Engineer: The target is a tyrosine recombinase from Enterobacterales: MPNRRYLTESEVHRLLVAAKQGRNPERDCCLIWMCYIHGCRVSEISHWRLSDVDFASECIYIHRLKNGFSTIHPLYPIEKEVLFSWIAKRSSYKNAESDWVFLSRNGNRISRQVMTPTY

The starting nanobody, numbered sequentially along its chain, is: QVQLQESGGGLVQAGGSLRLSCAASRSGVIIILANWYRQPPGMQRELVATIISGDGEMYADSVKGRFTISRDRARNTVYLQMNSLKPEDTGVYYCNALISGITSGRKGFYWGQGTQVTVSS

Structure prediction before any mutation:
Amino acid sequence: MPNRRYLTESEVHRLLVAAKQGRNPERDCCLIWMCYIHGCRVSEISHWRLSDVDFASECIYIHRLKNGFSTIHPLYPIEKEVLFSWIAKRSSYKNAESDWVFLSRNGNRISRQVMTPTY
Amino acid sequence: QVQLQESGGGLVQAGGSLRLSCAASRSGVIIILANWYRQPPGMQRELVATIISGDGEMYADSVKGRFTISRDRARNTVYLQMNSLKPEDTGVYYCNALISGITSGRKGFYWGQGTQVTVSS
Repeated sequence: MPNRRYLTESEVHRLLVAAKQGRNPERDCCLIWMCYIHGCRVSEISHWRLSDVDFASECIYIHRLKNGFSTIHPLYPIEKEVLFSWIAKRSSYKNAESDWVFLSRNGNRISRQVMTPTY
Repeated sequence: QVQLQESGGGLVQAGGSLRLSCAASRSGVIIILANWYRQPPGMQRELVATIISGDGEMYADSVKGRFTISRDRARNTVYLQMNSLKPEDTGVYYCNALISGITSGRKGFYWGQGTQVTVSS
């Protein structure tokens, strides 16, 4: 089985503080919360598609990258808050008609380096 | 095939109001996320307002407090109420929406044809 590195509560807090002061606060806060709650790697979350979000049922279909099964997860209130806030802001990014949930400012799917610490 | 139809544009004096509408052209679909964009004369299209399921609304700074985005779920229609209009609000207003088929669950982004708003001084 692949090793998963889970964020600690302290790491989440530090990353959220840094993200709120960064260039993409809504995107990065959403990403941090999703990594924390779902225990997912950035490489997995970077492949989330709008087509996998069921906005009416407030759930998301989560795909594993390798040999894993895909599962359906309800969105907790904090997940809904940060995800919907990001998706609304995402309309201002380049290539906002892309199916990727997480976009760079250039309109590409985000890379693993979004989560690289700057501290 | 889904089309968005904007209406409600026109000529208005500064300080006036207009209400734009954006309706999906067929049954069996729902609007999940809707955006209003505008293209001022000689400028690039810019985002004005966004509405998403669960009452999430966002506005460009230039229109906060003057414009209100809303939806009527029963009529599958999104509105932009524009108050205290200024000449700099002049432009073509476009509706853009993420739309899902009710039975299929397929999602896609669609644009309307645009509606002209002209605000005279």

Analyst: Every structure and binding outcome here is computed, not measured.

Engineer: What does K107R/F109I do in the binder's CDR3?

Analyst: The modelled interaction gets weaker. In the parent, Lys107 hydrogen-bonds to the backbone of target Val53 and rests against Phe55, while binder Phe109 lies against target Leu50 and Glu97. The mutant cannot be placed reliably, so its contacts are unknown.

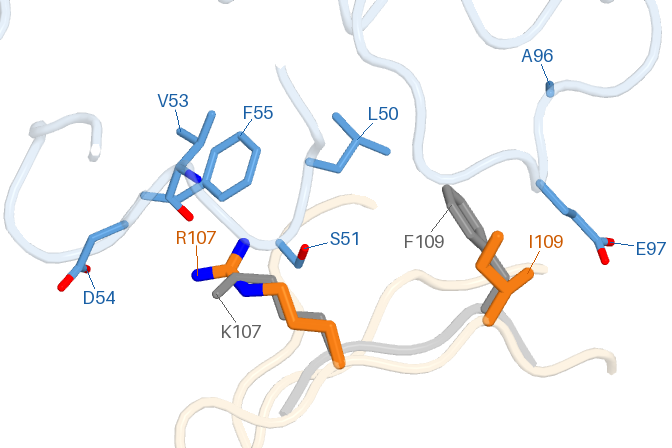
K107R/F109I on the parent's pose, with old side chains gray, new ones orange, and target residues including Leu50, Val53, Phe55 and Glu97 blue. Throughout, dashed lines are the polar contacts of just the one model drawn; the description keeps to bonds found in a majority of the models.

Engineer: And I52L/F109Y?

Analyst: It is expected to reduce affinity. Ile52 in CDR2 meets a hydrophobic patch of target Phe55, Phe84 and Ile87. Leucine branches differently, and tyrosine adds a hydroxyl to the ring at 109. With no dependable pose, either could be responsible.

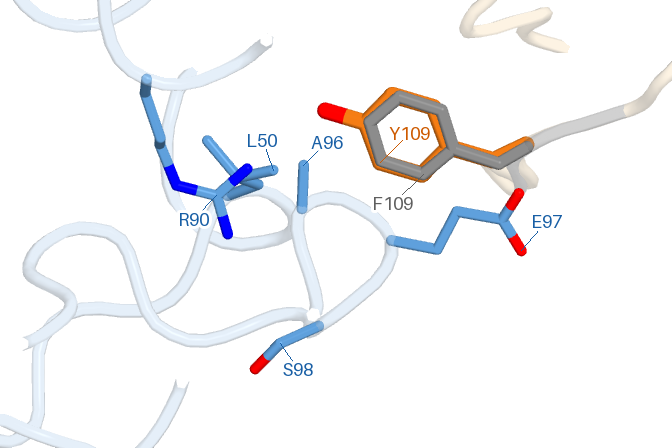
F109Y on the parent's pose, near target Leu50 and Glu97.

Engineer: What about F109N alone?

Analyst: Predicted binding weakens. The new pose is uncertain, but a small polar amide probably cannot replace the ring's packing against target Leu50 and Glu97.

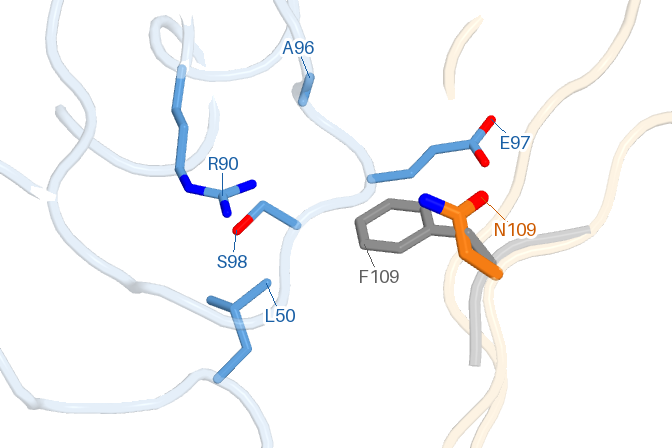
F109N on the parent's pose, beside target Leu50, Ala96 and Glu97.

Engineer: How does N35D/S53L fare?

Analyst: Expected affinity falls. Asn35 in CDR1 hydrogen-bonds to target Ser91, and Ser53 in CDR2 only grazes target Phe55 and Phe84. The changes add charge and bulk respectively, but no trustworthy structure shows which matters.

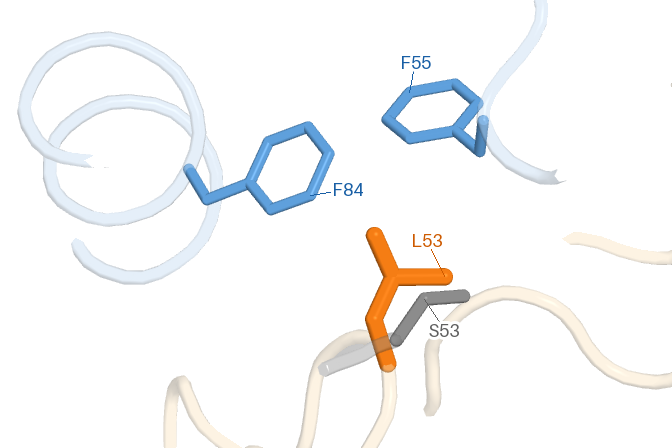
S53L on the parent's pose, with target Phe55 and Phe84.

Engineer: And I52M/F109Y?

Analyst: The modelled interaction is weaker, with no settled pose. Flexible methionine replaces the isoleucine on the target's hydrophobic patch. Both mutants with Tyr109 lose ground, which casts suspicion on its hydroxyl, though neither isolates it.

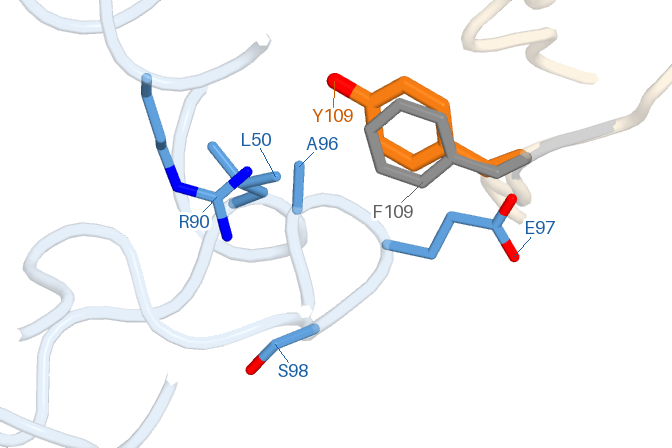
F109Y on the parent's pose, near target Leu50, Arg90 and Glu97.

Engineer: What happens with K107T?

Analyst: The modelled interaction gets stronger, and this mutant becomes the parent. Threonine keeps the contact with target Phe55, though not lysine's hydrogen bond. Binder Ile30 now reaches target Ala56, and binder Leu33 and Ile52 reach target Ala88. The shorter side chain may let the surfaces settle closer.

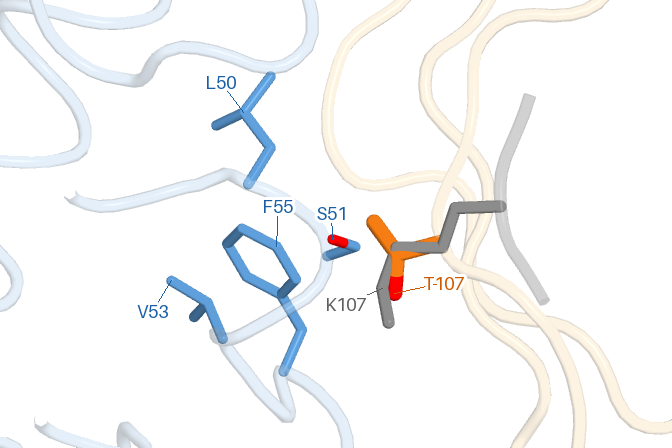
K107T with target Leu50, Val53 and Phe55.

Engineer: On that parent, what does I32V/M58N do?

Analyst: It is expected to enhance affinity, so both changes carry forward. Val32 in CDR1 keeps isoleucine's contact with target Phe55. Met58 in CDR2 lies against target Ala88 and Lys89, whereas asparagine only brushes Ala88. Binder Thr107 gains target Leu50, while binder Thr50 loses its packing on Ala88. Smaller side chains may ease the fit, but their effects cannot be separated.

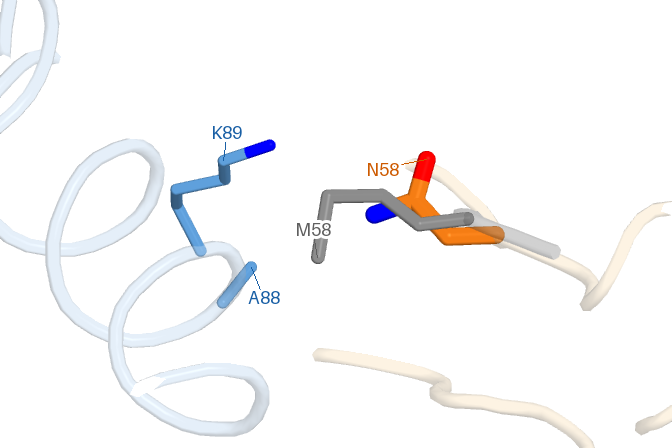
M58N beside target Ala88 and Lys89.

Engineer: And I30Y/S100T?

Analyst: Predicted binding strengthens, making this the parent. At 30 in CDR1, tyrosine keeps target Ala56 and adds Phe55, a plausible partner for an aromatic ring. At 100 in CDR3, serine's contact with target Phe55 gives way to threonine's with Asp54. Either change could supply the gain.

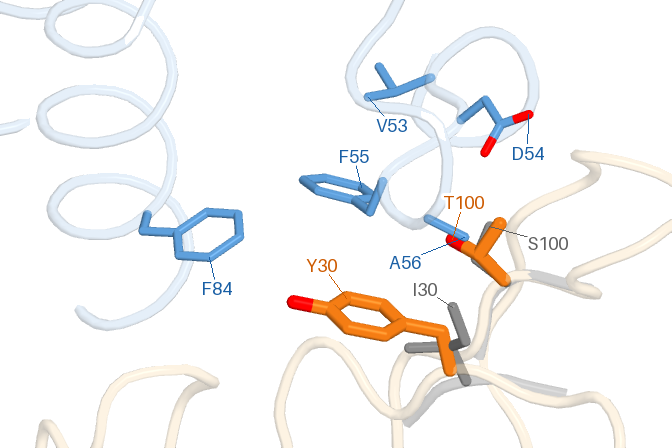
I30Y/S100T around target Asp54, Phe55 and Ala56.

Engineer: What about T50V/T100R?

Analyst: Expected affinity drops sharply. Thr50 in CDR2, which skims target Ala88 and Ser91, loses its hydroxyl. Arginine at 100 might seem suited to target Asp54, but could be too long. Without a reliable pose, that remains a guess.

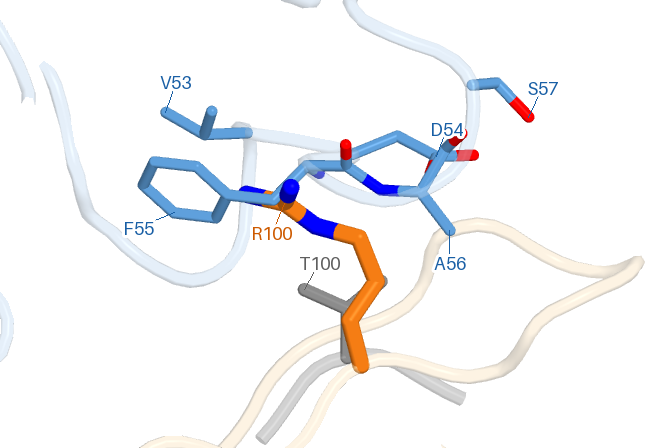
T100R on the parent's pose, near target Asp54 and Phe55.

Engineer: How does I102Y/R106Y in CDR3 do?

Analyst: The modelled interaction weakens. Tyr102 packs against target Ala56, which isoleucine hardly reaches, while Tyr106 loses arginine's faint touch on target Ser51. Binder Thr100 loses target Asp54, and binder Thr107 loses target Leu50 and a hydrogen bond to the Val53 backbone that the current parent makes. The loop seems to trade several contacts for a peripheral gain.

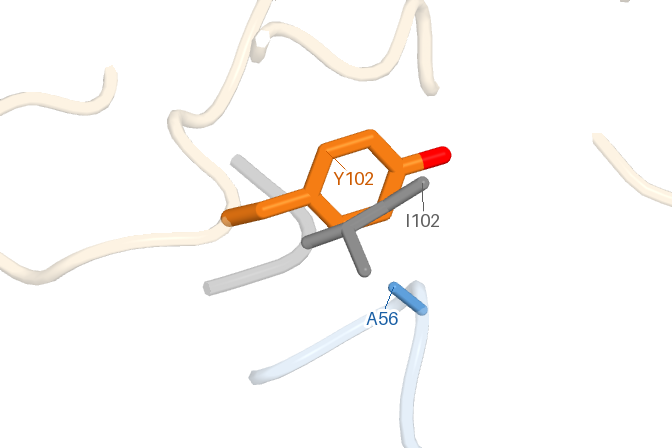
I102Y beside target Ala56.

Engineer: And T100I/T107S?

Analyst: Predicted binding is far weaker, and the pose is uncertain. Isoleucine removes a hydroxyl beside target Asp54, and serine removes a methyl from the side chain meeting target Leu50 and Phe55. Either loss could matter.

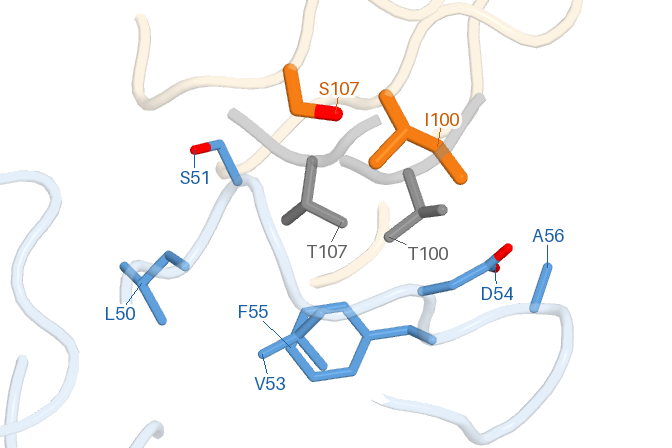
T100I/T107S with target Leu50, Val53, Asp54 and Phe55.

Engineer: What does F109I do by itself?

Analyst: It is expected to reduce affinity. Isoleucine still meets target Leu50 and Glu97, so the contacts alone do not explain it. A broad, flat ring may cover that surface better.

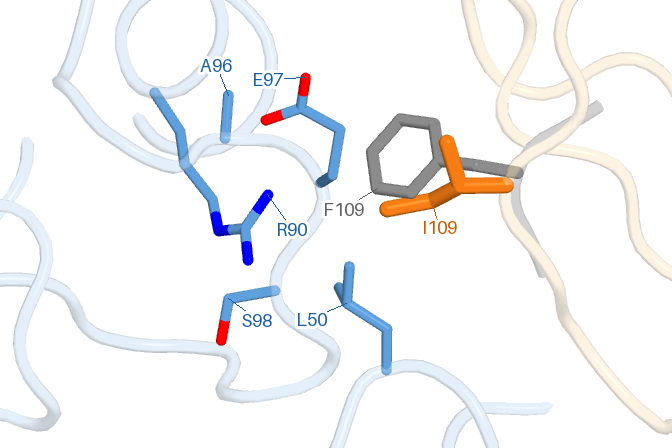
F109I near target Leu50, Ala96 and Glu97.

Engineer: And V32I/N58E?

Analyst: The modelled interaction gets much weaker. Ile32 still touches target Phe55, and Glu58 packs against target Lys89, where asparagine only brushes Ala88. Despite that pairing of opposite charges, binder Tyr30 loses target Ala56 and binder Thr100 loses target Asp54, suggesting that the extra bulk shifts the binder.

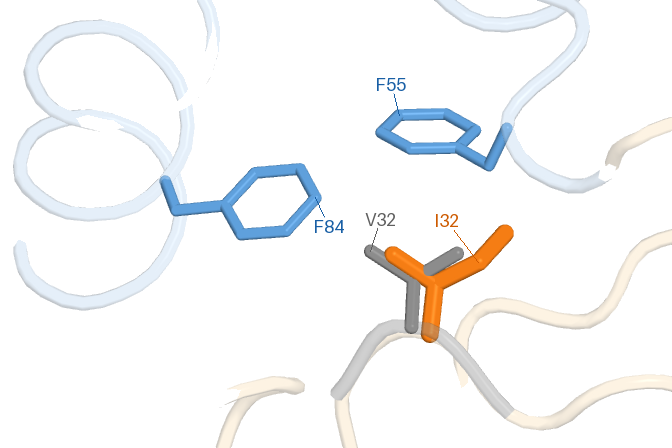
V32I with target Phe55 and Phe84.

Engineer: What about L33V/N58G?

Analyst: Expected affinity falls steeply. Val33 in CDR1 retains leucine's contact with target Ile87, while Gly58 has no lasting contact. Over in CDR3, Thr100 loses target Asp54, and Thr107 loses target Leu50 and the Val53 hydrogen bond. Trimming side chains can apparently disturb distant contacts too.

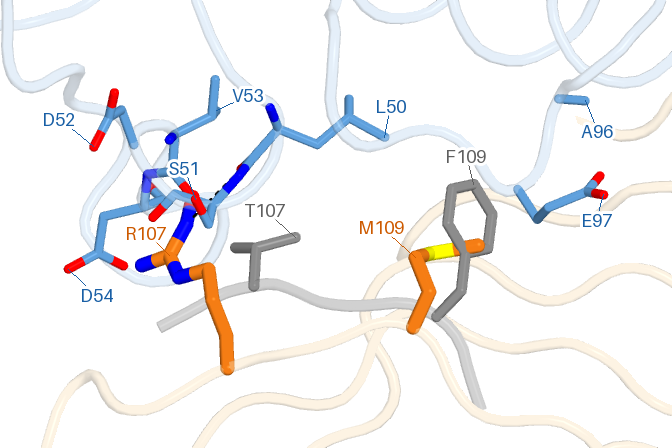
T107R/F109M, a separate mutant, with target Leu50, Val53 and Glu97.

Engineer: How does T107R/F109M compare with the same parent?

Analyst: Predicted binding is much weaker, with no dependable pose. Long, flexible side chains replace both the compact threonine at target Val53 and the ring against target Leu50 and Glu97, probably loosening that fit.

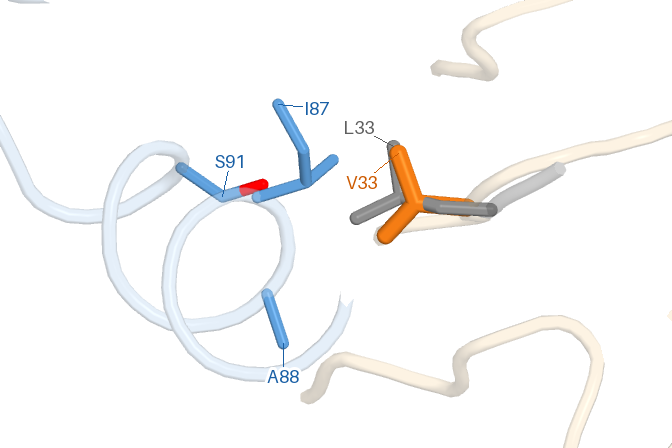
L33V, from L33V/N58G, beside target Ile87, Ala88 and Ser91.

Engineer: And L33T/G105K?

Analyst: It is expected to reduce affinity greatly. Threonine puts a polar group where leucine meets target Ile87. Lysine adds bulk at Gly105 in CDR3, which skirts target Val53 and Asp54 and may help the loop turn. The mutant has no reliable placement, so both explanations are tentative.

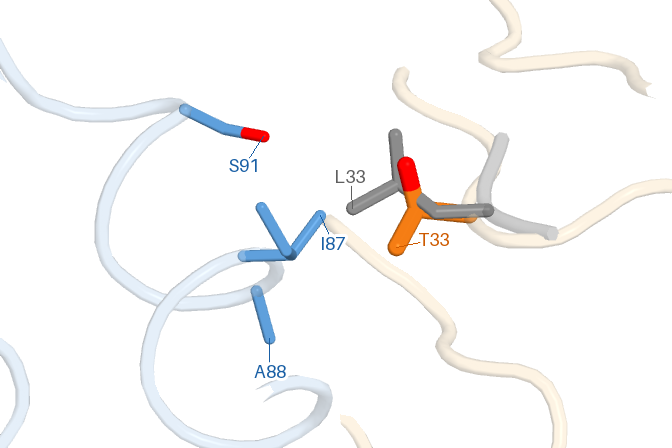
L33T near target Ile87, Ala88 and Ser91.

Engineer: What happens with I52L/T100I?

Analyst: The modelled interaction is far weaker, and its geometry is unresolved. In the parent, Ile52 meets target Phe84, Ile87 and Ala88, and Thr100 meets target Asp54. Every mutant replacing Thr100 fares very poorly, which points to that position, although each carries another change.

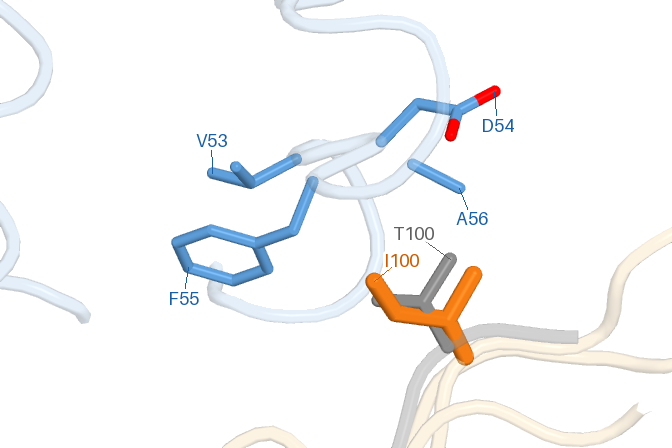
T100I with target Val53, Asp54, Phe55 and Ala56.

Engineer: And A34R/I52L?

Analyst: It is expected to enhance affinity, and both changes stay. Leu52 keeps target Phe84 and Ala88 but gives up Ile87, and binder Leu98 loses target Leu50. Position 34 in CDR1 makes no steady contact before or after, so the contacts do not explain the gain. Leucine is evidently tolerated here, adding suspicion to its earlier partners, F109Y and T100I.

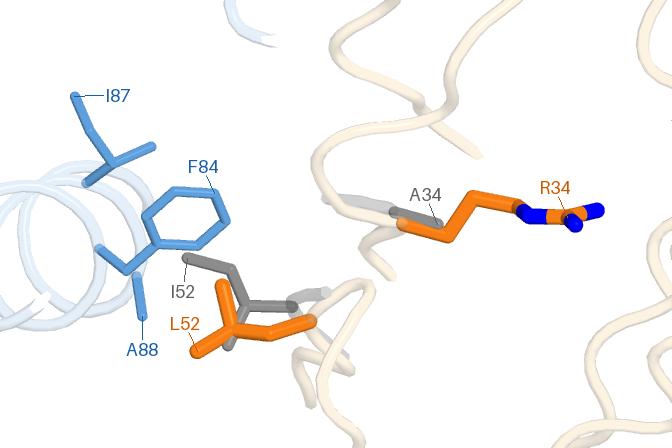
A34R/I52L with target Phe84, Ile87 and Ala88.

Engineer: Which design comes out best?

Analyst: That mutant, whose predicted binding is far stronger than the starting design's. It carries I30Y/I32V/A34R/I52L/M58N/S100T/K107T: QVQLQESGGGLVQAGGSLRLSCAASRSGVYIVLRNWYRQPPGMQRELVATILSGDGENYADSVKGRFTISRDRARNTVYLQMNSLKPEDTGVYYCNALITGITSGRTGFYWGQGTQVTVSS

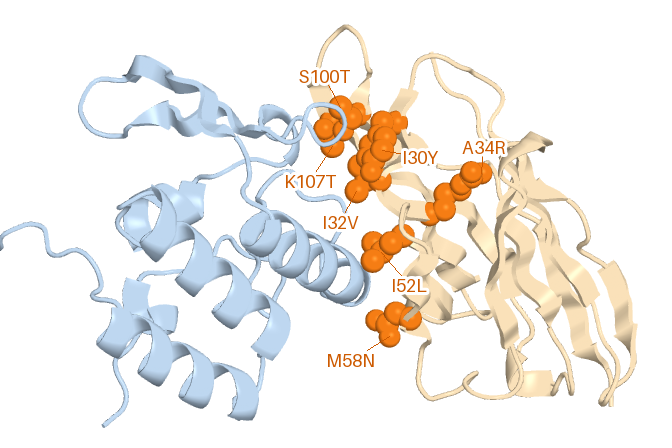
The whole final complex, with the target pale blue, the binder pale orange and changed side chains as orange spheres.

Engineer: What does this target want from a binder?

Analyst: The predictions favor surrounding target Phe55 with binder Tyr30, Val32, Leu98 and Thr107. Compact threonines suit CDR3, with Thr100 against target Asp54 and Thr107 bonded to the target's Val53 backbone. Phenylalanine is preferred at binder 109, covering target Leu50, Ala96 and Glu97.

Along the target helix, aliphatic binder Leu33 and Leu52 cover target Phe84, Ile87 and Ala88, while binder Asn35 and Tyr37 hydrogen-bond to target Ser91. In the binder framework, Leu47 rests on target Ser91 and Ser92, and target Glu97 receives a salt bridge from Arg45 and packing from Trp111.

The predictions disfavor long, basic side chains at binder 107 and replacing Phe109. On the less certain evidence of paired changes, they also disfavor larger residues at 100, smaller ones at 33, and new edge contacts that cost the CDR3 threonines their packing.